# Side-chain substitutions in a minibinder against glutathione S-transferase

The target is a glutathione S-transferase from Pentapetalae.

Target sequence: MNAWRALCIEGEDKEMHLKEAVESLEKIEQELIKGKCKFFGGESIGYLDVALGVISYWLPVWEEIGSMTIVDPIQFPATAGWMENFRNHPVVKDKLPPRDKMVVYFQWRSKEIGAKMASVTKS

Starting binder sequence: PNVFERLLAGDTLSEEELLKYAAEILERQNEIMDNKEDPEIKKMADEDFKLIDKLTEKGLRLIQ

In silico complex, binder last:
């Protein structure tokens, strides 16, 4: 969720959230490398895949809106692969919100949330 | 209970249950985005976002 916060705010706090997002991706990348499987649950969907699955389709949208690269496929190849695998899972693929709809929604939400975050930067 | 609350509470879920929850999450996201200006949907989406934040935090802790 630090990637979302980085999208919504500017300044020093943005850089902090980006750093924390990268640190989280480093943990995800190492776990996926260690497992050497299509999903966190192995060859099939497990708890972690569902718990973290929103990242697979929200994060690319946030990167587009903010003109950011967070999941660099050179730095995080296993994570990028996992994100594609989750999005293409038969249960997930047919139910994904359209990309354009997600862009419109999160552009709208990010502006609203950004104003709130700016007013409470010390929390 | 909300699907995210059920996920936060559930530690031992079958593959079938996990796939059902994954589908339910996506259907809920579509409903939220289709009705984004409805005050009740907006409130629900804000609450969901907090639960999703907790869920991803739990997931990251489980990885170590």
């Amino acid at each position: 969720m630090n990637a979302w916060r980085a999208l919504c705010i500017e300044g020093e706090d943005k850089e902090m959230h980006l750093k924390e997002a990268v640190e989280s991706l480093e943990k995800i990348e190492q776990e996926l490398i260690k497992g050497k499987c299509k999903f966190f649950g192995g060859e099939s969907i497990g708890y972690l895949d569902v718990a973290l699955g929103v990242i697979s389709y929200w994060l690319p949208v946030w990167e587009e809106i903010g003109s950011m690269t967070i999941v660099d496929p050179i730095q995080f190849p296993a994570t990028a692969g996992w994100m594609e695998n989750f999005r293409n899972h038969p249960v997930v693929k047919d139910k994904l919100p359209p990309r354009d709809k997600m862009v419109v929604y999160f552009q709208w939400r990010s502006k609203e949330i950004g104003a709130k975050m700016a007013s409470v930067t010390k929390s | 209970p909300n699907v995210f609350e059920r996920l936060l509470a559930g530690d031992t879920l079958s593959e079938e249950e996990l796939l059902k929850y994954a589908a339910e999450i996506l259907e809920r996201q579509n409903e939220i985005m289709d009705n984004k200006e409805d005050p009740e949907i907006k409130k629900m989406a804000d609450e969901d976002f907090k639960l999703i934040d907790k869920l991803t935090e739990k997931g990251l802790r489980l990885i170590q």

Every structure and outcome below comes from computation, not from an assay.

## The binding faces of helices 2 and 3

In comparison to the starting design, the mutant carrying L19I and E27D shows no change in predicted affinity. Both positions lie in helix 2. Isoleucine keeps the leucine's contact with target V91 but loses I45, and the shorter aspartate still forms a salt bridge with target K95. Preserving the chemistry of each site seems sufficient, and the starting design remains the best design so far.

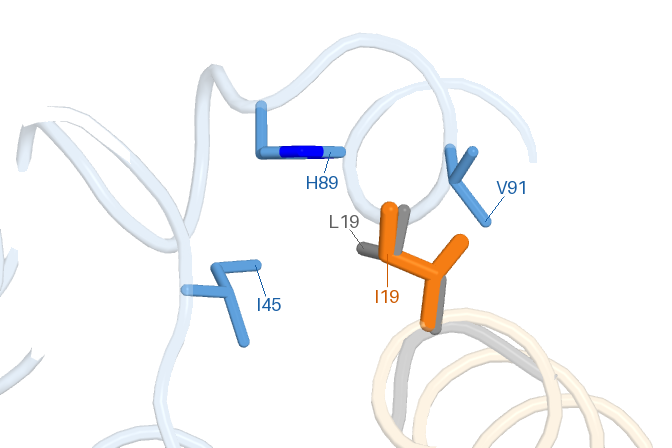
Binder substitution L19I near target I45, H89 and V91, with the old side chain in gray, the new one in orange and target residues in blue. The close-ups each come from a single predicted structure, whose polar contacts are dashed; only those that persist from model to model count as bonds in the text.

The next mutant combines I32L and L55K, and its modelled binding is weaker than that of the best design so far. In helix 2, I32 rests against target Y105, which leucine only grazes. In helix 3, lysine keeps the contact of L55 with target A51 and adds a hydrogen bond to the backbone of target V50, but binder L13 and K58 lose target Y47. Looser packing or a charge in nonpolar surroundings could be responsible, and neither substitution is kept.

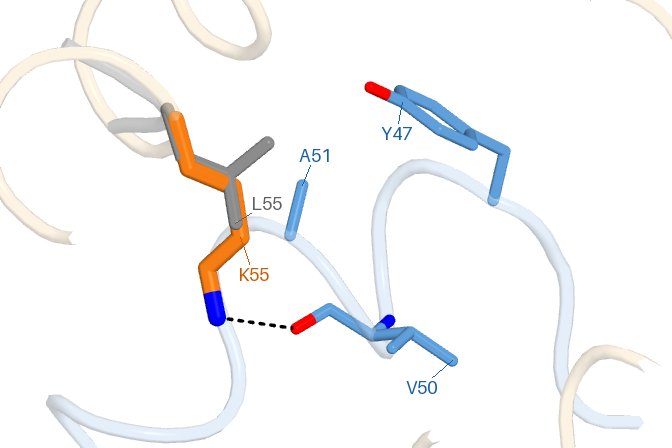
Binder L55K beside target Y47, V50 and A51.

The predicted interface for A23S is likely equal to that of the best design so far. This helix 2 alanine lies against target K95, and serine adds a hydrogen bond to the same residue. An exposed hydrogen bond often just replaces one made with water, which may explain the lack of benefit. Alanine stays.

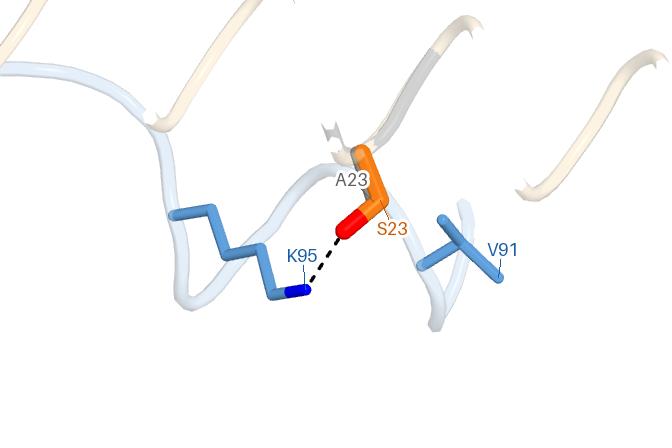
Binder A23S with target V91 and K95.

According to the model, L19P with F49R probably leaves recognition of the target intact. Proline in helix 2 retains target V91 and loses I45. In helix 3, F49 contacts target M1, W4, W58 and W62, of which arginine keeps W4 and W58. Arginine can stack on tryptophan rings, and proline strains a helix least near its beginning, so both may be tolerable here. Neither is carried forward.

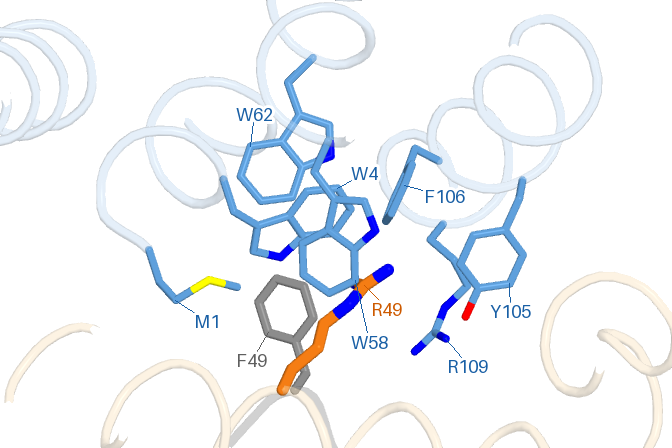
Binder F49R among target residues including M1, W4, W58 and W62.

Given N30L and K42W, computed binding stays level. Leucine in helix 2 still meets target P97 but gives up the asparagine's hydrogen bond to the backbone of target K95. In helix 3, tryptophan keeps the contact with target W108 and exchanges a salt bridge to target E112 for packing and a hydrogen bond. These changes may be individually minor or may cancel, and the pair is set aside.

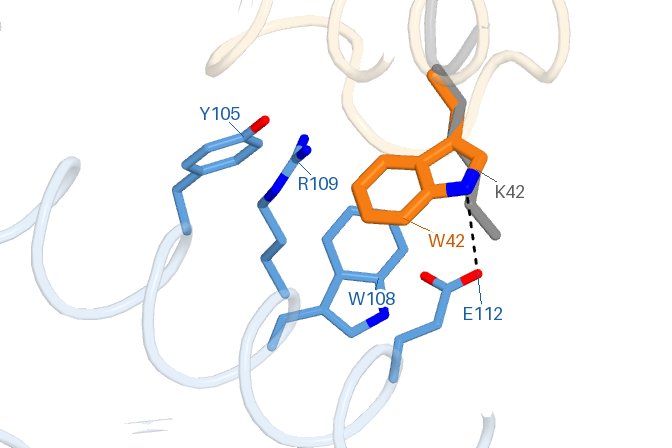
Binder K42W near target Y105, W108, R109 and E112.

E15S and L26E, both in helix 2, leave an equally good binder in the prediction. E15 only brushes target S44 and I45, and serine has no consistent partner. L26 sits among target Y57, V92, K95 and L96; glutamate loses L96 but hydrogen-bonds to Y57, while binder E27 loses its salt bridge. The new bond may offset the cost of placing a charge there. The starting design is retained.

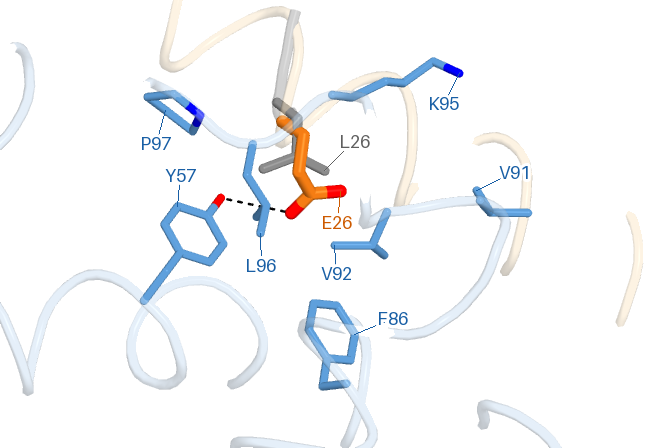
Binder L26E among target residues including Y57, V92, K95 and L96.

## Around target Y47 and along helix 3

Compared with the best design so far, the mutant carrying L18A and G59A shows a gain in predicted affinity. In helix 2, L18 contacts target G46, Y47 and V50, whereas alanine sits against I45 and G46. Other binder residues now engage the patch: L7 packs against target Y47, the G10 backbone hydrogen-bonds to it, and L13 reaches target V50. The smaller side chain may therefore let helix 1 and the following loop settle closer.

In helix 3, A59 rests on target L52, which glycine scarcely reached, and alanine also generally favors a helix. This mutant alone cannot divide the credit, and both substitutions are carried forward.

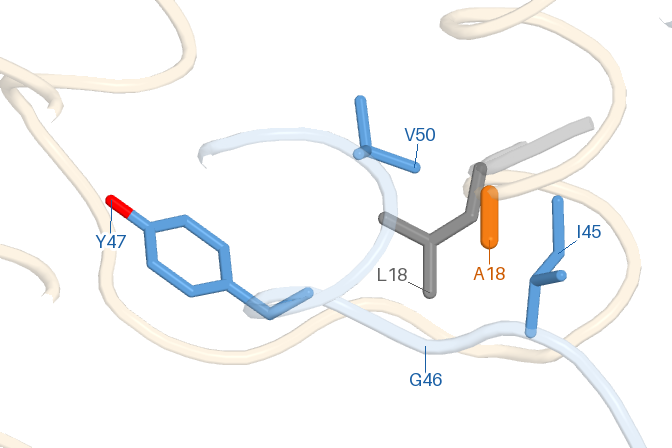
Binder L18A beside target I45, G46, Y47 and V50.

For the mutant with D46S and L60R in helix 3, modelled binding is on par with that of the best design so far. Serine gives up the salt bridge to target R109. Arginine loses the leucine's packing against target S24 and I28 and brings a positive charge close to target K27. Both changes look unfavorable, so the contacts do not explain the tolerance. Neither is adopted.

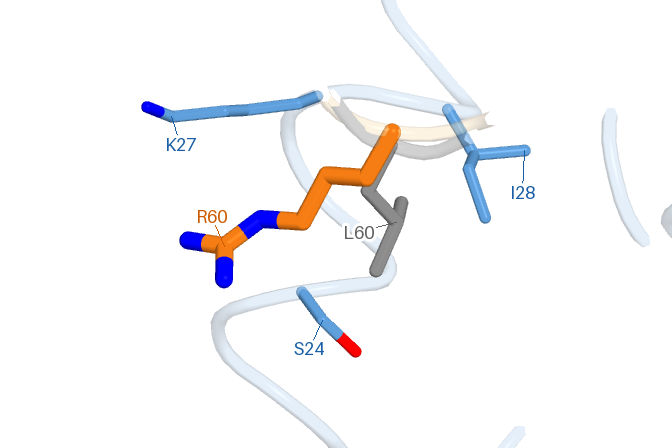
Binder L60R near target S24, K27 and I28.

With Y21K and I52S, the predicted interface is likely worse than that of the best design so far. Position 21 in helix 2 makes only glancing contact with target V50 as either residue. I52 in helix 3, however, packs against target M1 and W58, which the small, polar serine hardly reaches. That lost hydrophobic contact is the more evident cause, although Y21K may contribute, and both are discarded.

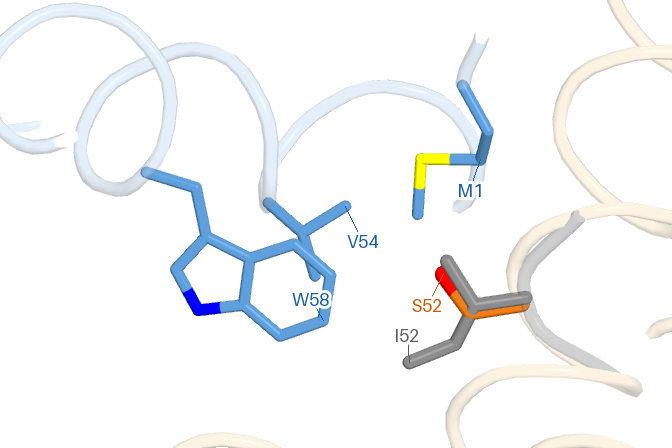
Binder I52S with target M1, V54 and W58.

In the model, A45S probably leaves recognition unchanged. Alanine at this helix 3 position is at the limit of contact with target Y105 and R109, and the serine hydroxyl hydrogen-bonds to both. As at position 23, the new bonds may only repay the cost of displacing water, and the alanine is kept.

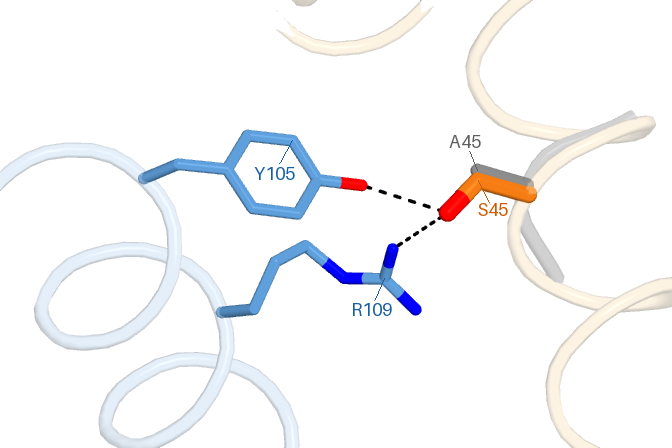
Binder A45S beside target Y105 and R109.

## The beginning of helix 2

Predicted binding holds steady with E15Y. In the best design so far, E15 lies against target S44, and tyrosine does the same without finding another partner. The site appears too peripheral to reward an aromatic ring, so glutamate remains.

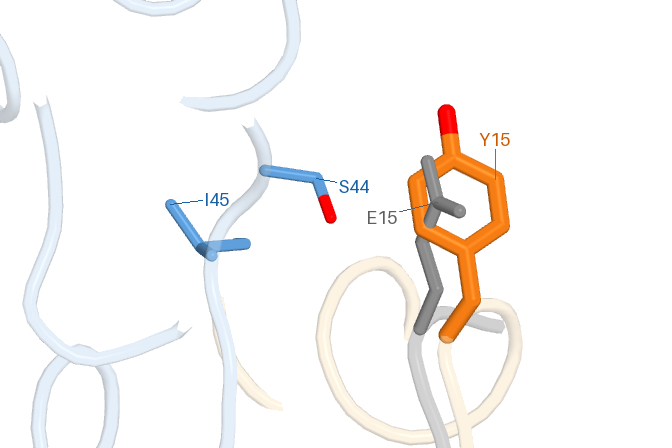
Binder E15Y near target S44 and I45.

A18V yields a binder that is expected to be just as good. Valine keeps the alanine's contacts with target I45 and G46 and adds V50, while binder E15 and Q64 lose target S44 and K27, respectively. There seems to be room for a modestly larger side chain but no net benefit from it, and A18 is retained.

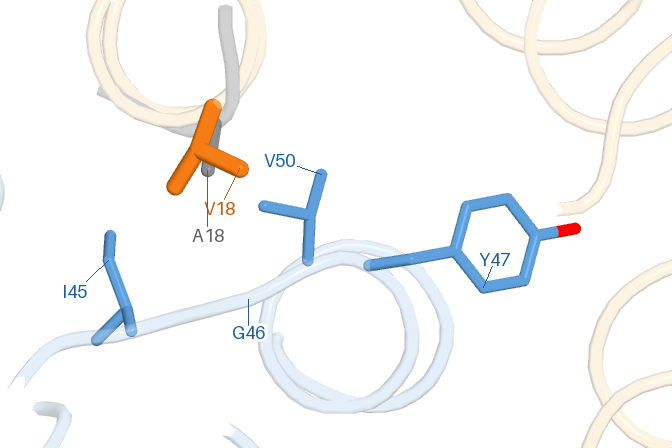
Binder A18V with target I45, G46, Y47 and V50.

## The patches at target M1 and Y47

Relative to the best design so far, the mutant carrying T12D and D53E shows no change in computed affinity. Loop position 12 only skims target Y47 before and after. In helix 3, glutamate reproduces the aspartate's contact with target M1 and its salt bridge with target R5. The nearly unchanged interactions fit the outcome, and neither substitution is kept.

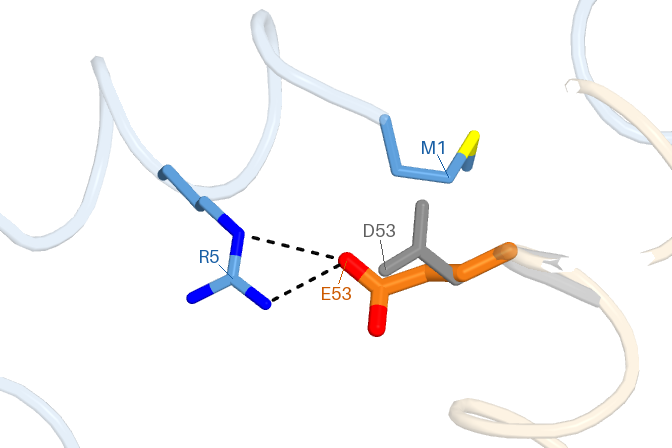
Binder D53E beside target M1 and R5.

The next mutant pairs G10I with T56I, and its predicted binding is stronger than that of the best design so far. Loop position 10 hydrogen-bonds to target Y47 through its backbone with either residue. In helix 3, T56 contacts only target L52, whereas isoleucine spans target M1, L52 and I55, although binder I52 loses M1. Replacing a hydroxyl with a larger nonpolar group plausibly suits this hydrophobic patch, but an effect of G10I on the loop cannot be excluded. Both are carried forward.

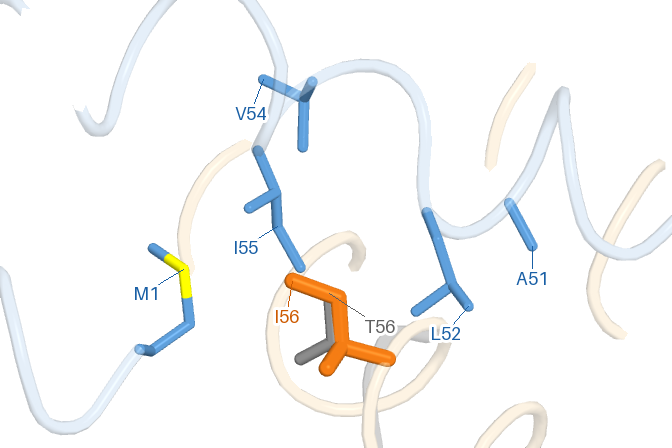
Binder T56I among target M1, A51, L52, V54 and I55.

The modelled interface for A18L is likely worse than that of the best design so far. Leucine returns to its contacts with target G46, Y47 and V50, and binder L13 loses both Y47 and V50. The two leucines appear to compete for one surface, a conflict that alanine and valine avoid. Because this substitution is made alone, it suggests that L18A contributed to the earlier gain. Alanine stays.

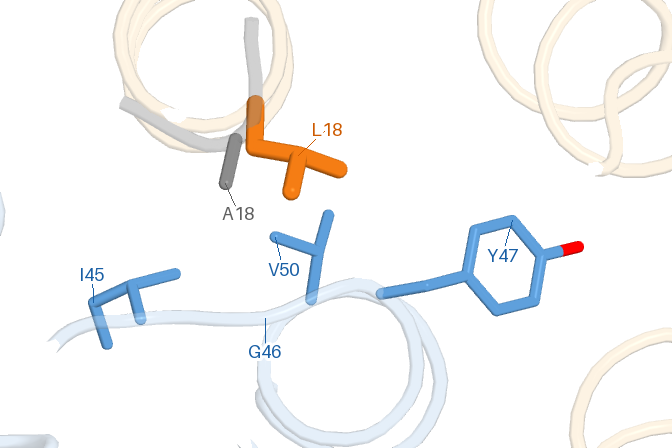
Binder A18L near target I45, G46, Y47 and V50.

According to the model, D53M probably enhances recognition of the target. Methionine keeps the contact with target M1 and gives up the salt bridge to target R5. Elsewhere, binder Q29 gains a hydrogen bond to target W58, and binder D46 gains a salt bridge to target K116. Since aspartate and glutamate perform alike, a nonpolar neighbor for M1 may be worth more than an exposed ion pair, though the benefit could also be indirect. The substitution is carried forward.

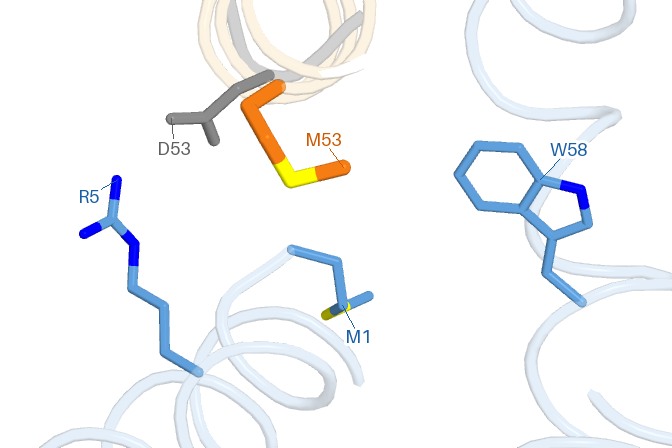
Binder D53M with target M1, R5 and W58.

Given I10V and A18L, predicted binding drops. Valine preserves the loop's backbone hydrogen bond to target Y47. Leucine again occupies target G46, Y47 and V50, while binder L13 loses the latter two and binder E15 loses target S44. The resemblance to A18L alone points to crowding at position 18, and neither substitution is kept.

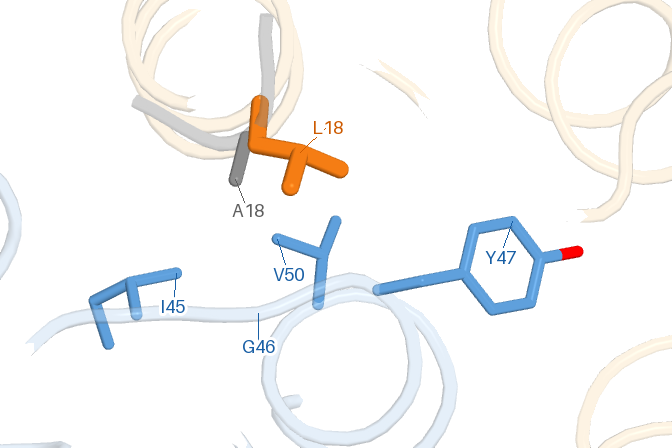
Binder A18L beside target I45, G46, Y47 and V50.

## The complete interface

The best design overall carries G10I, L18A, D53M, T56I and G59A, and it is predicted to bind far better than the starting design, with a confidently modelled interface.

Final binder sequence: PNVFERLLAIDTLSEEEALKYAAEILERQNEIMDNKEDPEIKKMADEDFKLIMKLIEKALRLIQ

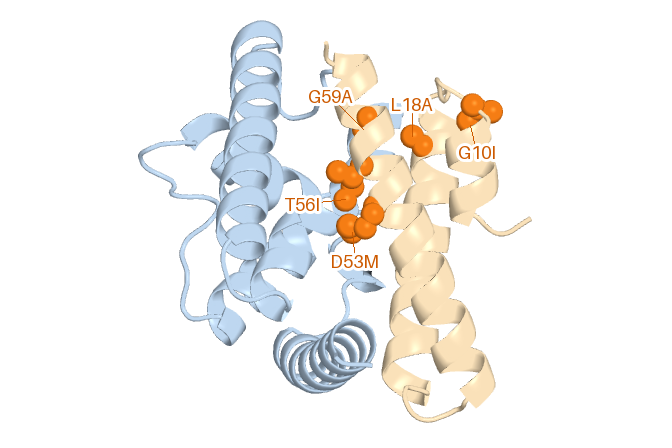
The final complex, with the target in pale blue, the binder in pale orange and the side chains that differ from the start as orange spheres.

The predictions favor a binder whose helix 3 presents nonpolar side chains to target M1, L52, I55 and W58. Methionine at binder position 53 has direct support, while isoleucine at 52 and 56 and alanine at 59 are supported by paired substitutions. Near target Y47 and V50, the preference is for alanine or valine at binder position 18, apparently leaving room for binder L7 and L13 and the backbone at position 10.

The rest of the modelled interface rests largely on binder L26 against target Y57 and V92, binder I32 and M33 around target Y105, and binder F49 among the target's tryptophans, although positions 26 and 49 accept long charged side chains in the pairs examined. Binder E27, D34, K42 and D46 supply salt bridges, but mutants that lose the bridge at 27, 42 or 46 show no net penalty, and added serine hydrogen bonds at 23 or 45 bring no gain.

The predictions argue most clearly against leucine at position 18. With less certainty, since each comes with a second substitution, they also disfavor a small polar residue at 52 and a lysine at 55.